# Nanobody design against a bacterial DNA alkylation repair protein

Target, a bacterial DNA alkylation repair protein: MTSPNDVSLVPRIEAELRRRGDPKRAEGAKRYLKSELTFVGADTRTVREAARGVIRELAPLNRAGLLALVDDLWPRGIFELRALAVELLKARCAVLLARDHRLIERLIRDSQTWAFVDFLAIQVAGPLVVRFPDLGTVLDRWAADSDFWVRRAAMLALLLPLRRGAGDFGRFSRYADGMLEEREFFIRKAIGWVLREVAKKRPKLVDAWLAPRIRRASGVTVREAVRYLPPKRREALLAARAGATGSPRRPSHVISRMTPVGS

Starting nanobody, numbered sequentially along the chain: QVQLVESGGGLVQAGGSLRLSCAASGFTFDYNNMAWYRQAPGKEREWVAAIDFFLGSTRYADSVKGRFTISRDNAKNTVYLQMNSLKPEDTAVYYCNVESMEGFYDYYEYWGQGTQVTVSA

The two are predicted to dock like this:
């Protein structure tokens, strides 16, 4: 809570973001993200400068201060203030406690866009789980959630250690295998994304995981997963998938039963 | 270091066809919306067609519906515009446009250099 003699910190930040915002950027980003939030058009550099300024002005930003700021920023429904909130959570992740997975989950469910789901999962939840391994049970619950954004977050929370050649591939494997046949684009893409990152250091692990699953995996997932495999293995897996989903044939007619999504 | 290179333009008689290509480098198409715009001499740039990365849905300006088809090939990082039943009023420089999100929330818009399409009467 700011003193009555000061312009509140958050309104000052909002005013600065609006001043530096580009209306064309705001329109483009809103269209791209398909978001109901208000966009003021500030770029990432501007948001990160604001985050550094907040941390300096309120140094040291302890857990209570951080959570109060996030609680002030998030409900305002402004994309760049939410971006500031997640940047602050990332920058001060070390002050969070295990129970703060509840806040992270709430923000993920309220994100309304993959931008914040992914940021919160990778940059906040992931480091929290590394610090508090018992939170693996929370990820297990997320992986079974009815909300596919929460299921996506469970997989992405494992990403950074896996990308470095470490981490809990067994847990990722259970989540990904359980979701492998989902039609949801963002689930298919998340599986492929994590596998692609694992393959950068451990291509044989990804090959061994994907090969027996090639008939079940979507094209989106396979194309991402094979990107960093040796060329011969990439080609073999792509050919095996094409054969498993039916022999490649020239289209002789178009039969579409797909209902437009979002209509 | 995102680069967009259009090709496939040229001179064609009315009623003919052309296929434009836009090859992209420096990113993958998986999170990119793509569009074609055109600009005739002395006119403002106008939107022609778009393909949404999210659902793969396509949209067209009324002036080209039924004649033009946008598509993409993610394996080749390429977007196409098949232009059929061309008319002299389709004469323009055609530009590829890509919308990208870098990192988690940093929006960028990229434009190609353009390729000339000339439709003779």
């Amino acid at each position: 809570m700011t003193s009555p003699n000061d312009v509140s910190l958050v309104p000052r930040i909002e005013a600065e973001l609006r001043r530096r915002g580009d209306p064309k950027r705001a329109e483009g980003a809103k269209r791209y993200l398909k978001s109901e939030l208000t966009f003021v058009g500030a770029d990432t550099r501007t948001v990160r400068e604001a985050a550094r300024g907040v941390i300096r002005e309120l140094a040291p930003l302890n857990r209570a201060g951080l959570l109060a700021l996030v609680d002030d920023l998030w409900p305002r429904g402004i994309f760049e203030l939410r971006a500031l909130a997640v940047e602050l959570l990332k920058a001060r992740c070390a002050v969070l406690l295990a129970r703060d997975h509840r806040l992270i989950e709430r923000l993920i469910r309220d994100s309304q866009t993959w931008a914040f789901v992914d940021f919160l999962a990778i940059q906040v939840a992931g480091p929290l789980v590394v610090r508090f391994p018992d939170l693996g049970t929370v990820l297990d619950r997320w992986a079974a959630d009815s909300d596919f954004w929460v299921r996506r977050a469970a997989m992405l929370a494992l990403l950074l250690p896996l990308r470095r050649g470490a981490g809990d591939f067994g847990r990722f494997s259970r989540y990904a295998d359980g979701m492998l046949e989902e039609r949801e684009f963002f689930i298919r893409k998340a599986i492929g994304w994590v596998l692609r990152e694992v393959a950068k250091k451990r291509p044989k692990l990804v090959d061994a995981w994907l090969a027996p699953r090639i008939r079940r995996a979507s094209g989106v997932t396979v194309r991402e997963a094979v990107r960093y495999l040796p060329p011969k293995r990439r080609e073999a897996l792509l050919a095996a998938r094409a054969g498993a989903t039916g022999s490649p044939r020239r289209p002789s007619h178009v039969i579409s039963r797909m209902t437009p999504v979002g209509s | 270091q995102v680069q967009l290179v259009e090709s496939g333009g040229g001179l064609v008689q009315a009623g003919g066809s052309l296929r434009l290509s836009c090859a992209a480098s420096g990113f993958t198409f998986d999170y990119n919306n793509m569009a074609w715009y055109r600009q005739a001499p002395g006119k403002e740039r106008e939107w022609v067609a778009a393909i949404d990365f999210f659902l793969g849905s396509t949209r067209y300006a009324d002036s080209v519906k039924g004649r033009f088809t946008i598509s993409r090939d993610n394996a080749k990082n390429t977007v196409y515009l098949q232009m059929n039943s061309l008319k002299p009023e389709d004469t323009a420089v055609y530009y590829c446009n890509v919308e990208s999100m870098e990192g988690f929330y940093d929006y960028y818009e990229y434009w190609g250099q353009g390729t000339q399409v000339t439709v003779s009467a």

All structures and binding effects described here are computed predictions, not measurements.

## 1. D30→R and D106→L

With D30→R in CDR1 and D106→L in CDR3, the binder is predicted to bind far worse than the starting design, which remains the reference. Binder D30 forms salt bridges with target K189, R223 and R227, while D106 pairs with target R25 and hydrogen-bonds to T44. The mutant has no reliable pose. Removing acids that face basic residues probably costs attraction, and arginine may add repulsion, but the two effects cannot be separated.

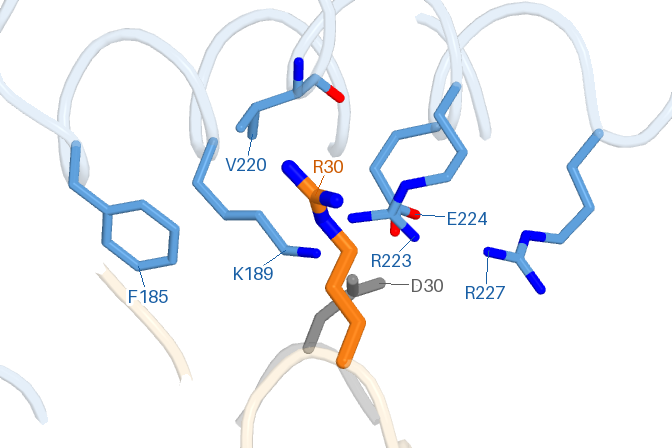
D30→R overlaid on the earlier pose near target K189, R223, E224 and R227, with the old side chain gray, the new one orange and target residues blue. Here and below, any dashes link polar atoms that lie close in one sampled model; the text follows the consensus of the predictions, so the two can differ.

## 2. F53→A

F53→A in CDR2 makes the binder far less likely to bind, by the model, and is dropped. The phenylalanine rests against target Y32, W114 and F185, whereas the alanine mutant cannot be placed with confidence. A methyl group is probably too small to fill this aromatic patch.

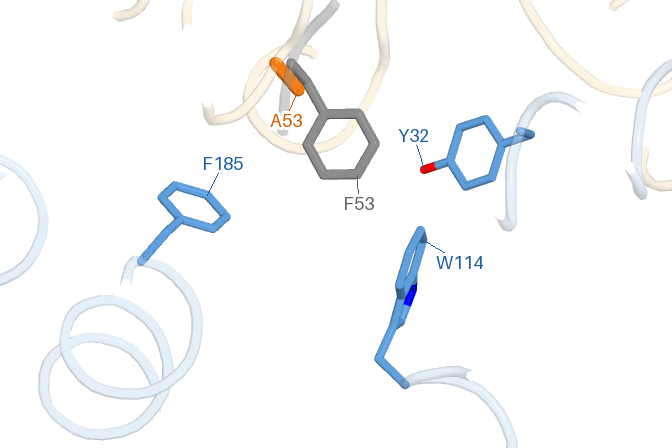
F53→A overlaid on the earlier pose, with target Y32, W114 and F185.

## 3. Y108→K

Y108→K in CDR3 is predicted to improve binding, and this mutant becomes the reference. Neither tyrosine nor lysine makes a lasting contact with the target, so the contacts do not explain the gain. An indirect effect on the loop's shape or charge is possible.

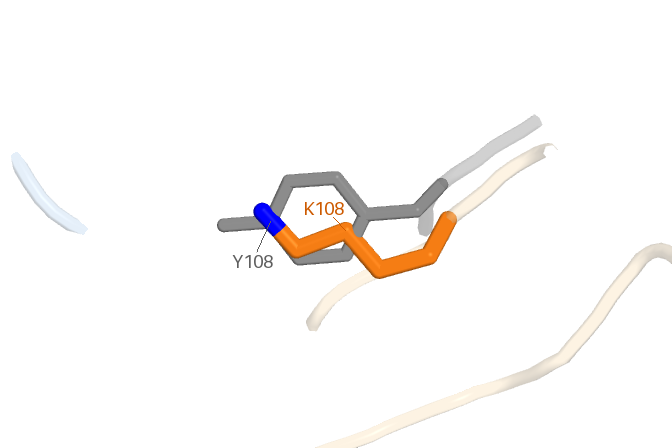
Y108→K, with no target residue near enough to draw.

## 4. Y105→H

The CDR3 mutant Y105→H is predicted to bind far more weakly, so the tyrosine stays. Binder Y105 sits among target T44, V47, F79, A83 and F119 and hydrogen-bonds to E87. With histidine, the model finds no dependable pose. The smaller, more polar ring probably cannot both fill this largely nonpolar pocket and reach the glutamate.

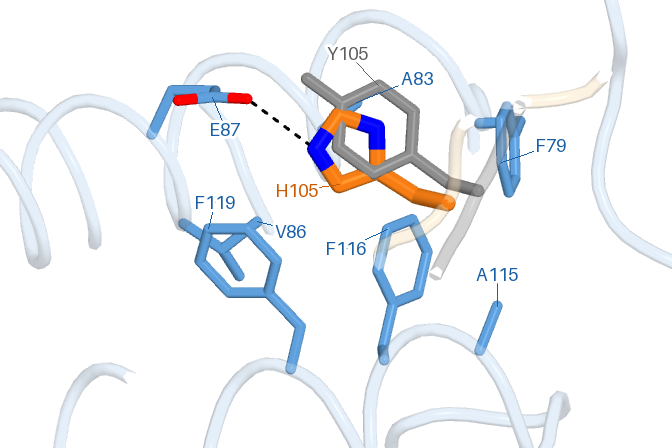
Y105→H, with target F79, A83, E87 and F119.

## 5. M101→R and Y107→R

Together, the CDR3 substitutions M101→R and Y107→R are predicted to impair binding severely, and neither is kept. Binder M101 lies against target Y32 and L33. Binder Y107 covers target R25, G28, A29 and Y32 and makes a backbone hydrogen bond to R25. The mutant's position is uncertain. Positive charges plausibly suit neither the nonpolar contacts nor the nearby target R25, although either substitution could dominate.

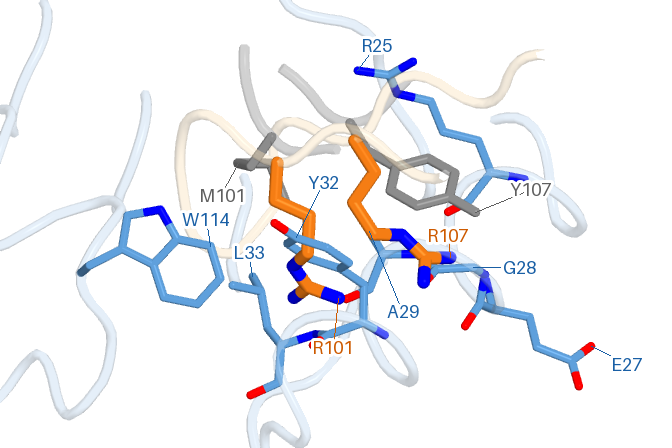
M101→R and Y107→R overlaid on the earlier pose, with target R25, A29, Y32 and L33.

## 6. D30→G and Y107→L

The mutant combining D30→G in CDR1 with Y107→L in CDR3 is predicted to bind worse and is set aside. In the reference, binder D30 pairs with target R227, despite lying near the like-charged E224. Glycine loses that salt bridge and only grazes target K189 and E224. Binder L107 still meets target G28, A29 and Y32, but loses both the packing and the backbone hydrogen bond with R25. Either change could account for the decline.

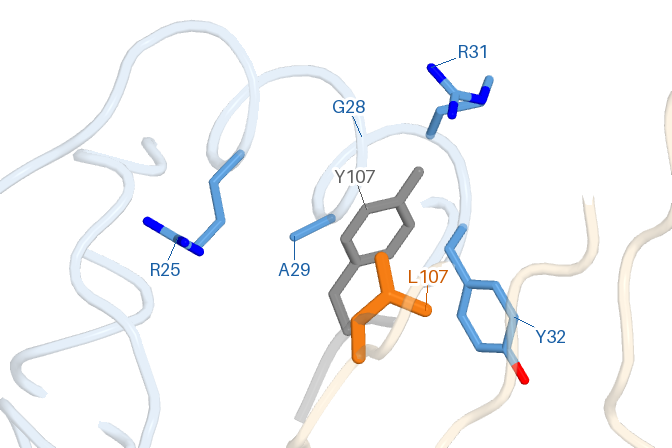
Y107→L, with target R25, G28, A29 and Y32.

## 7. F54→D and L55→D

With F54→D and L55→D in CDR2, the binder is predicted to bind more tightly, and both substitutions join Y108→K in the reference. Binder F54 leans on target F185, while D54 only brushes F185 and K34. Position 55 has no consistent contact before or after. Extra negative charge near target K34 may help, but the pose also shifts, and neither substitution can be credited alone.

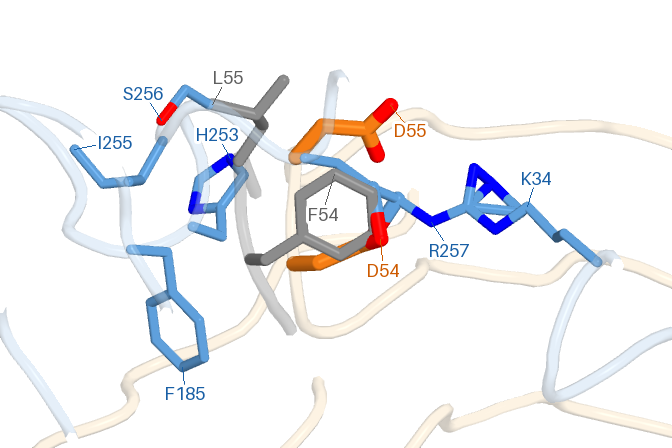
F54→D and L55→D, with target residues including K34, F185 and R257.

## 8. S100→K and F104→L

S100→K and F104→L, both in CDR3, leave the binder less likely to bind, by the model, so the reference stands. Binder position 100 barely reaches target Y32 as either serine or lysine. Binder F104 spans target D118, F119, I122 and Q123, of which leucine retains only F119. Elsewhere, binder Y31 loses its packing with target W114, and binder Y105 with target V47. Losing the broad ring is a plausible cause, though the lysine may contribute.

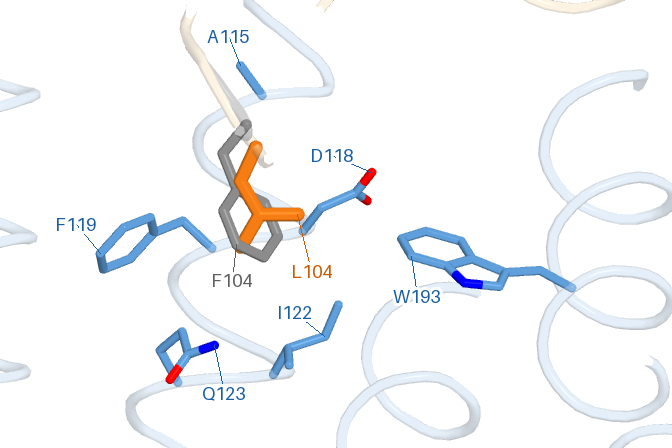
F104→L, with target D118, F119, I122 and Q123.

## 9. N33→L and I51→W

Pairing N33→L in CDR1 with I51→W in CDR2 is predicted to impair binding, and the pair is discarded. Binder position 33 rests on target Y32 before and after, and position 51 makes no steady contact in either form. The pose moves, however: binder F53 comes away from target Y32 and F185, and binder Y31 also leaves F185. The added bulk may disturb how these loops present their aromatic rings.

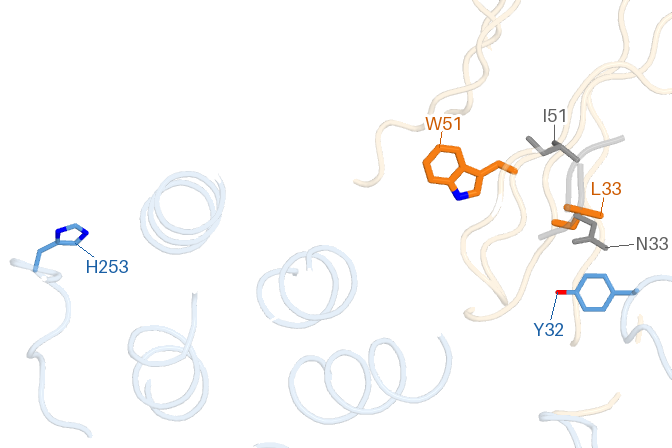
N33→L and I51→W, with target Y32 and H253.

## 10. F27→Y

The CDR1 mutant F27→Y is predicted to bind about as well as the reference, which keeps its phenylalanine. Although the pose shifts, neither ring engages the target consistently. The added hydroxyl appears to find no partner there.

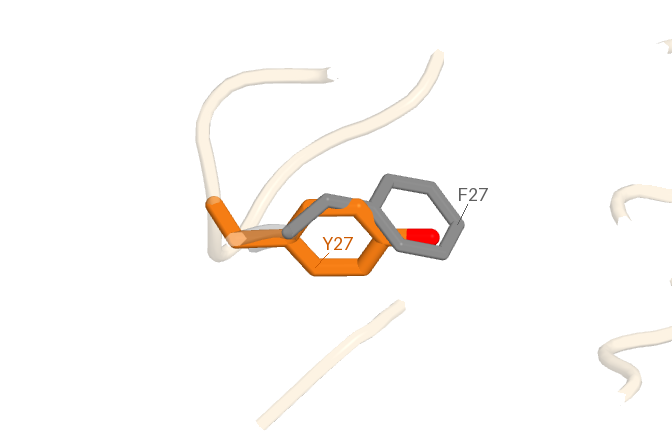
F27→Y, with no target residue within drawing range.

## 11. D54→E

D54→E in CDR2 leaves predicted binding essentially unchanged and is not adopted. Where aspartate only brushes target K34 and F185, the longer glutamate forms a salt bridge with K34 and packs against F185 and F186. It also approaches target E184, and repulsion between the acids may offset those gains. A richer set of contacts need not mean a better design.

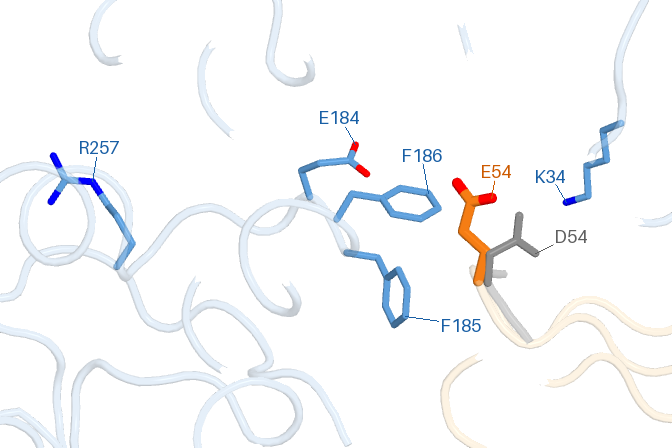
D54→E, with target K34, E184, F185 and F186.

## 12. D55→E and Y105→L

With D55→E in CDR2 and Y105→L in CDR3, the binder is predicted to bind more weakly, and the reference is retained. Position 55 still has no steady target contact. Binder L105 keeps target T44, V47, F79 and A83, adding contact with D43 and a backbone hydrogen bond to T44, but gives up F119 and the hydrogen bond to E87.

The pose shifts too. Binder F104 trades target D118 and I122 for A83, binder M101 gains target A29, binder F53 leaves target Y32, and binder R59 nears the like-charged target K34. The substitutions are not separated, but the result fits the histidine mutant in suggesting that this pocket favors tyrosine's size and hydroxyl.

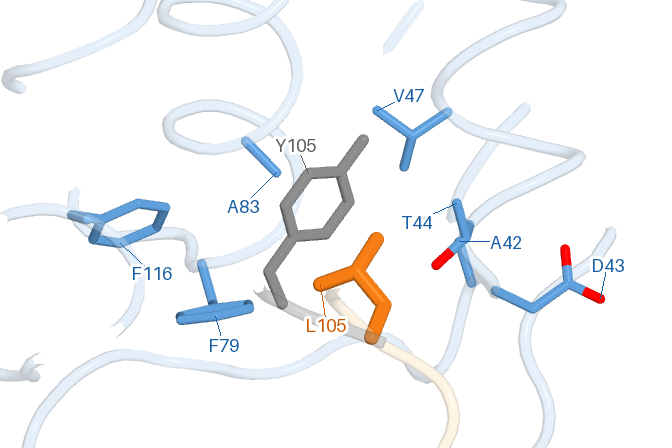
Y105→L, with target D43, T44, V47, F79 and A83.

## 13. Y107→H

Y107→H in CDR3 is predicted to bind far worse and is not carried forward. Histidine preserves the backbone hydrogen bond to target R25 and the contacts with G28, A29 and Y32, but no longer packs against R25. Leucine lost that packing too, which suggests that tyrosine's larger ring matters against the arginine. The penalty is large for so modest a change in contacts, so histidine's polarity may also count.

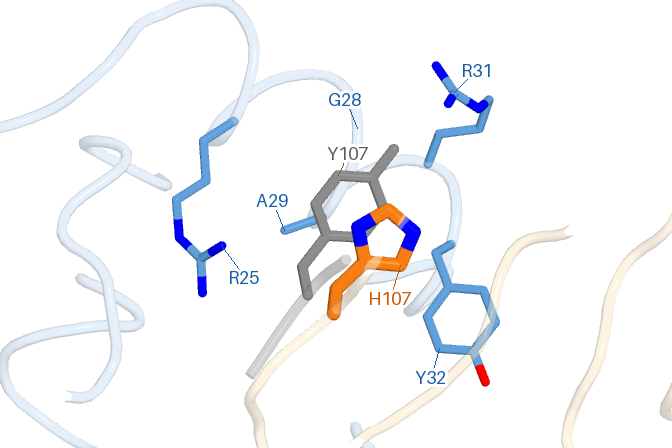
Y107→H, with target R25, G28, A29 and Y32.

## 14. F29→I and S100→A

The mutant carrying F29→I in CDR1 and S100→A in CDR3 is less likely to bind, by the model, and both substitutions are dropped. Binder position 29 has no stable contact either way, and position 100 still only skims target Y32. Binder D30 gains a salt bridge with target R223, while binder Y31 loses its packing on target W114. The loops may be subtly reshaped, but the contacts give no clear cause.

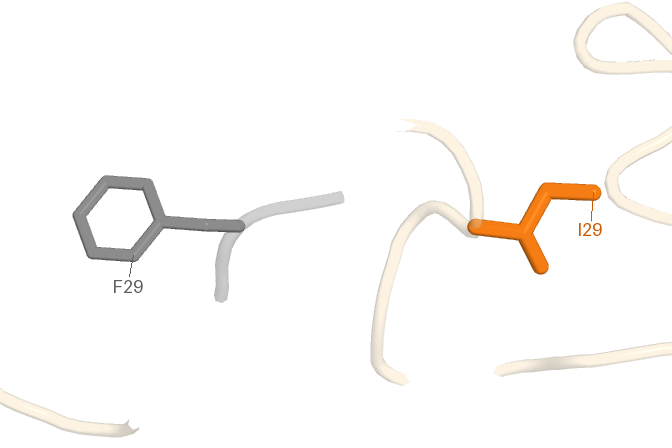
F29→I, with the earlier binder overlaid on the new pose and no target residue close enough to draw.

## 15. N32→P and E109→Q

Introducing N32→P in CDR1 and E109→Q in CDR3 is predicted to improve binding, and the mutant takes over as the reference. Binder position 32 makes no steady target contact in either form. Binder E109 has none either, and Q109 only lightly touches target R31. These contacts explain little. Proline might steady the backbone beside binder Y31, and glutamine removes a negative charge, but their separate effects are unknown.

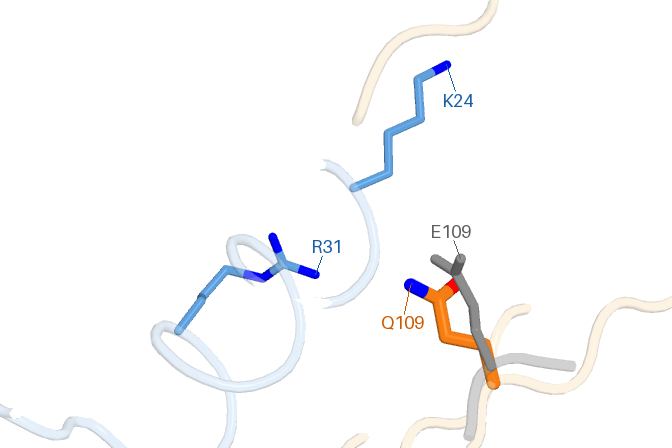
E109→Q, with target K24 and R31.

## 16. Y31→F and Y107→L

Y31→F in CDR1 together with Y107→L in CDR3 is predicted to bind far more weakly, leaving the reference unchanged. Binder F31 keeps the backbone hydrogen bond to target Y32 and the packing on W114, F185, F186 and K189. Lacking a hydroxyl, it loses the hydrogen bond to target R152. Binder L107 again loses both its packing and its backbone bond with target R25.

Elsewhere, binder D52 gains packing on target K34 and binder D54 on target F186, while binder Y105 leaves target V47. Both substitutions may hurt, and the hydroxyl's own contribution is not isolated.

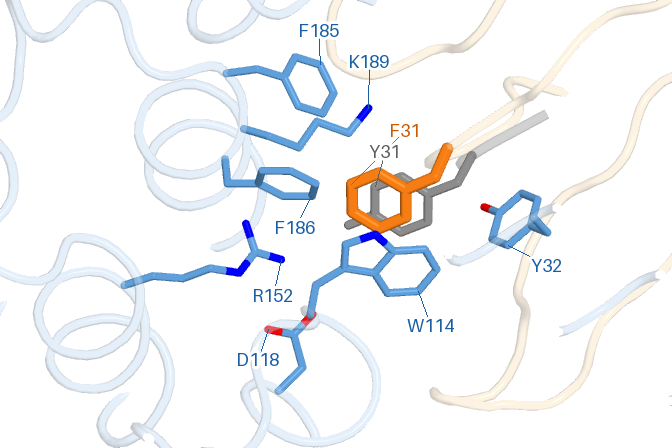
Y31→F, with target Y32, W114, R152, F185, F186 and K189.

## Final design

The best design is mutant 15, which carries N32→P, F54→D, L55→D, Y108→K and E109→Q. It is predicted to bind far better than the starting nanobody, with a confidently modelled interface.

Final sequence: QVQLVESGGGLVQAGGSLRLSCAASGFTFDYPNMAWYRQAPGKEREWVAAIDFDDGSTRYADSVKGRFTISRDNAKNTVYLQMNSLKPEDTAVYYCNVESMEGFYDYKQYWGQGTQVTVSA

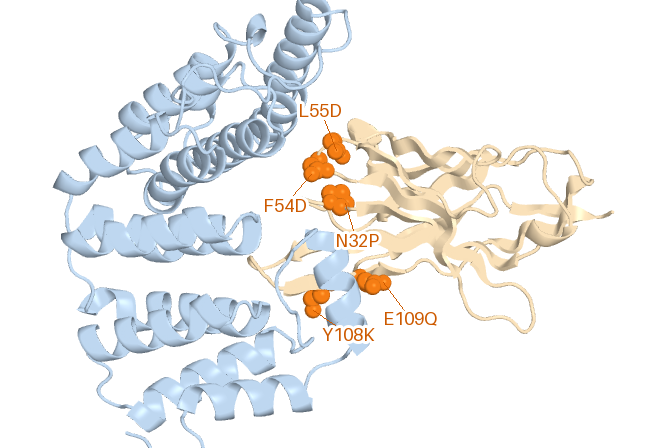
The final complex, with the target pale blue, the binder pale orange and side chains that differ from the start shown as orange spheres.

## What the target wants

The predictions favor an aromatic core. The clearest cases, each tested by a single substitution, are binder F53 against target Y32, W114, F185 and F186; binder Y105 in the pocket around target F79, F119 and E87; and binder Y107 across target R25, G28, A29 and Y32. Paired substitutions also support keeping binder Y31 for its hydrogen bond to target R152, binder F104 against target F119 and I122, and binder M101 against target Y32 and L33.

Around this core, the model places acids opposite the target's basic residues. In the final design, binder D30 pairs with target K189 and R196, D52 and D54 with target K34, E99 with target R31, and D106 with target R25. Position 54 accepts glutamate about equally well, while D52 and E99 are untested.

The predictions argue against shrinking the core rings, stripping the acids at binder positions 30 and 106, putting arginine at 101 and 107, or adding bulk at 33 and 51, though most of this evidence comes from paired changes. The predicted gains arise at peripheral positions with little or no direct contact, so they favor preserving the core while varying the loop residues around it.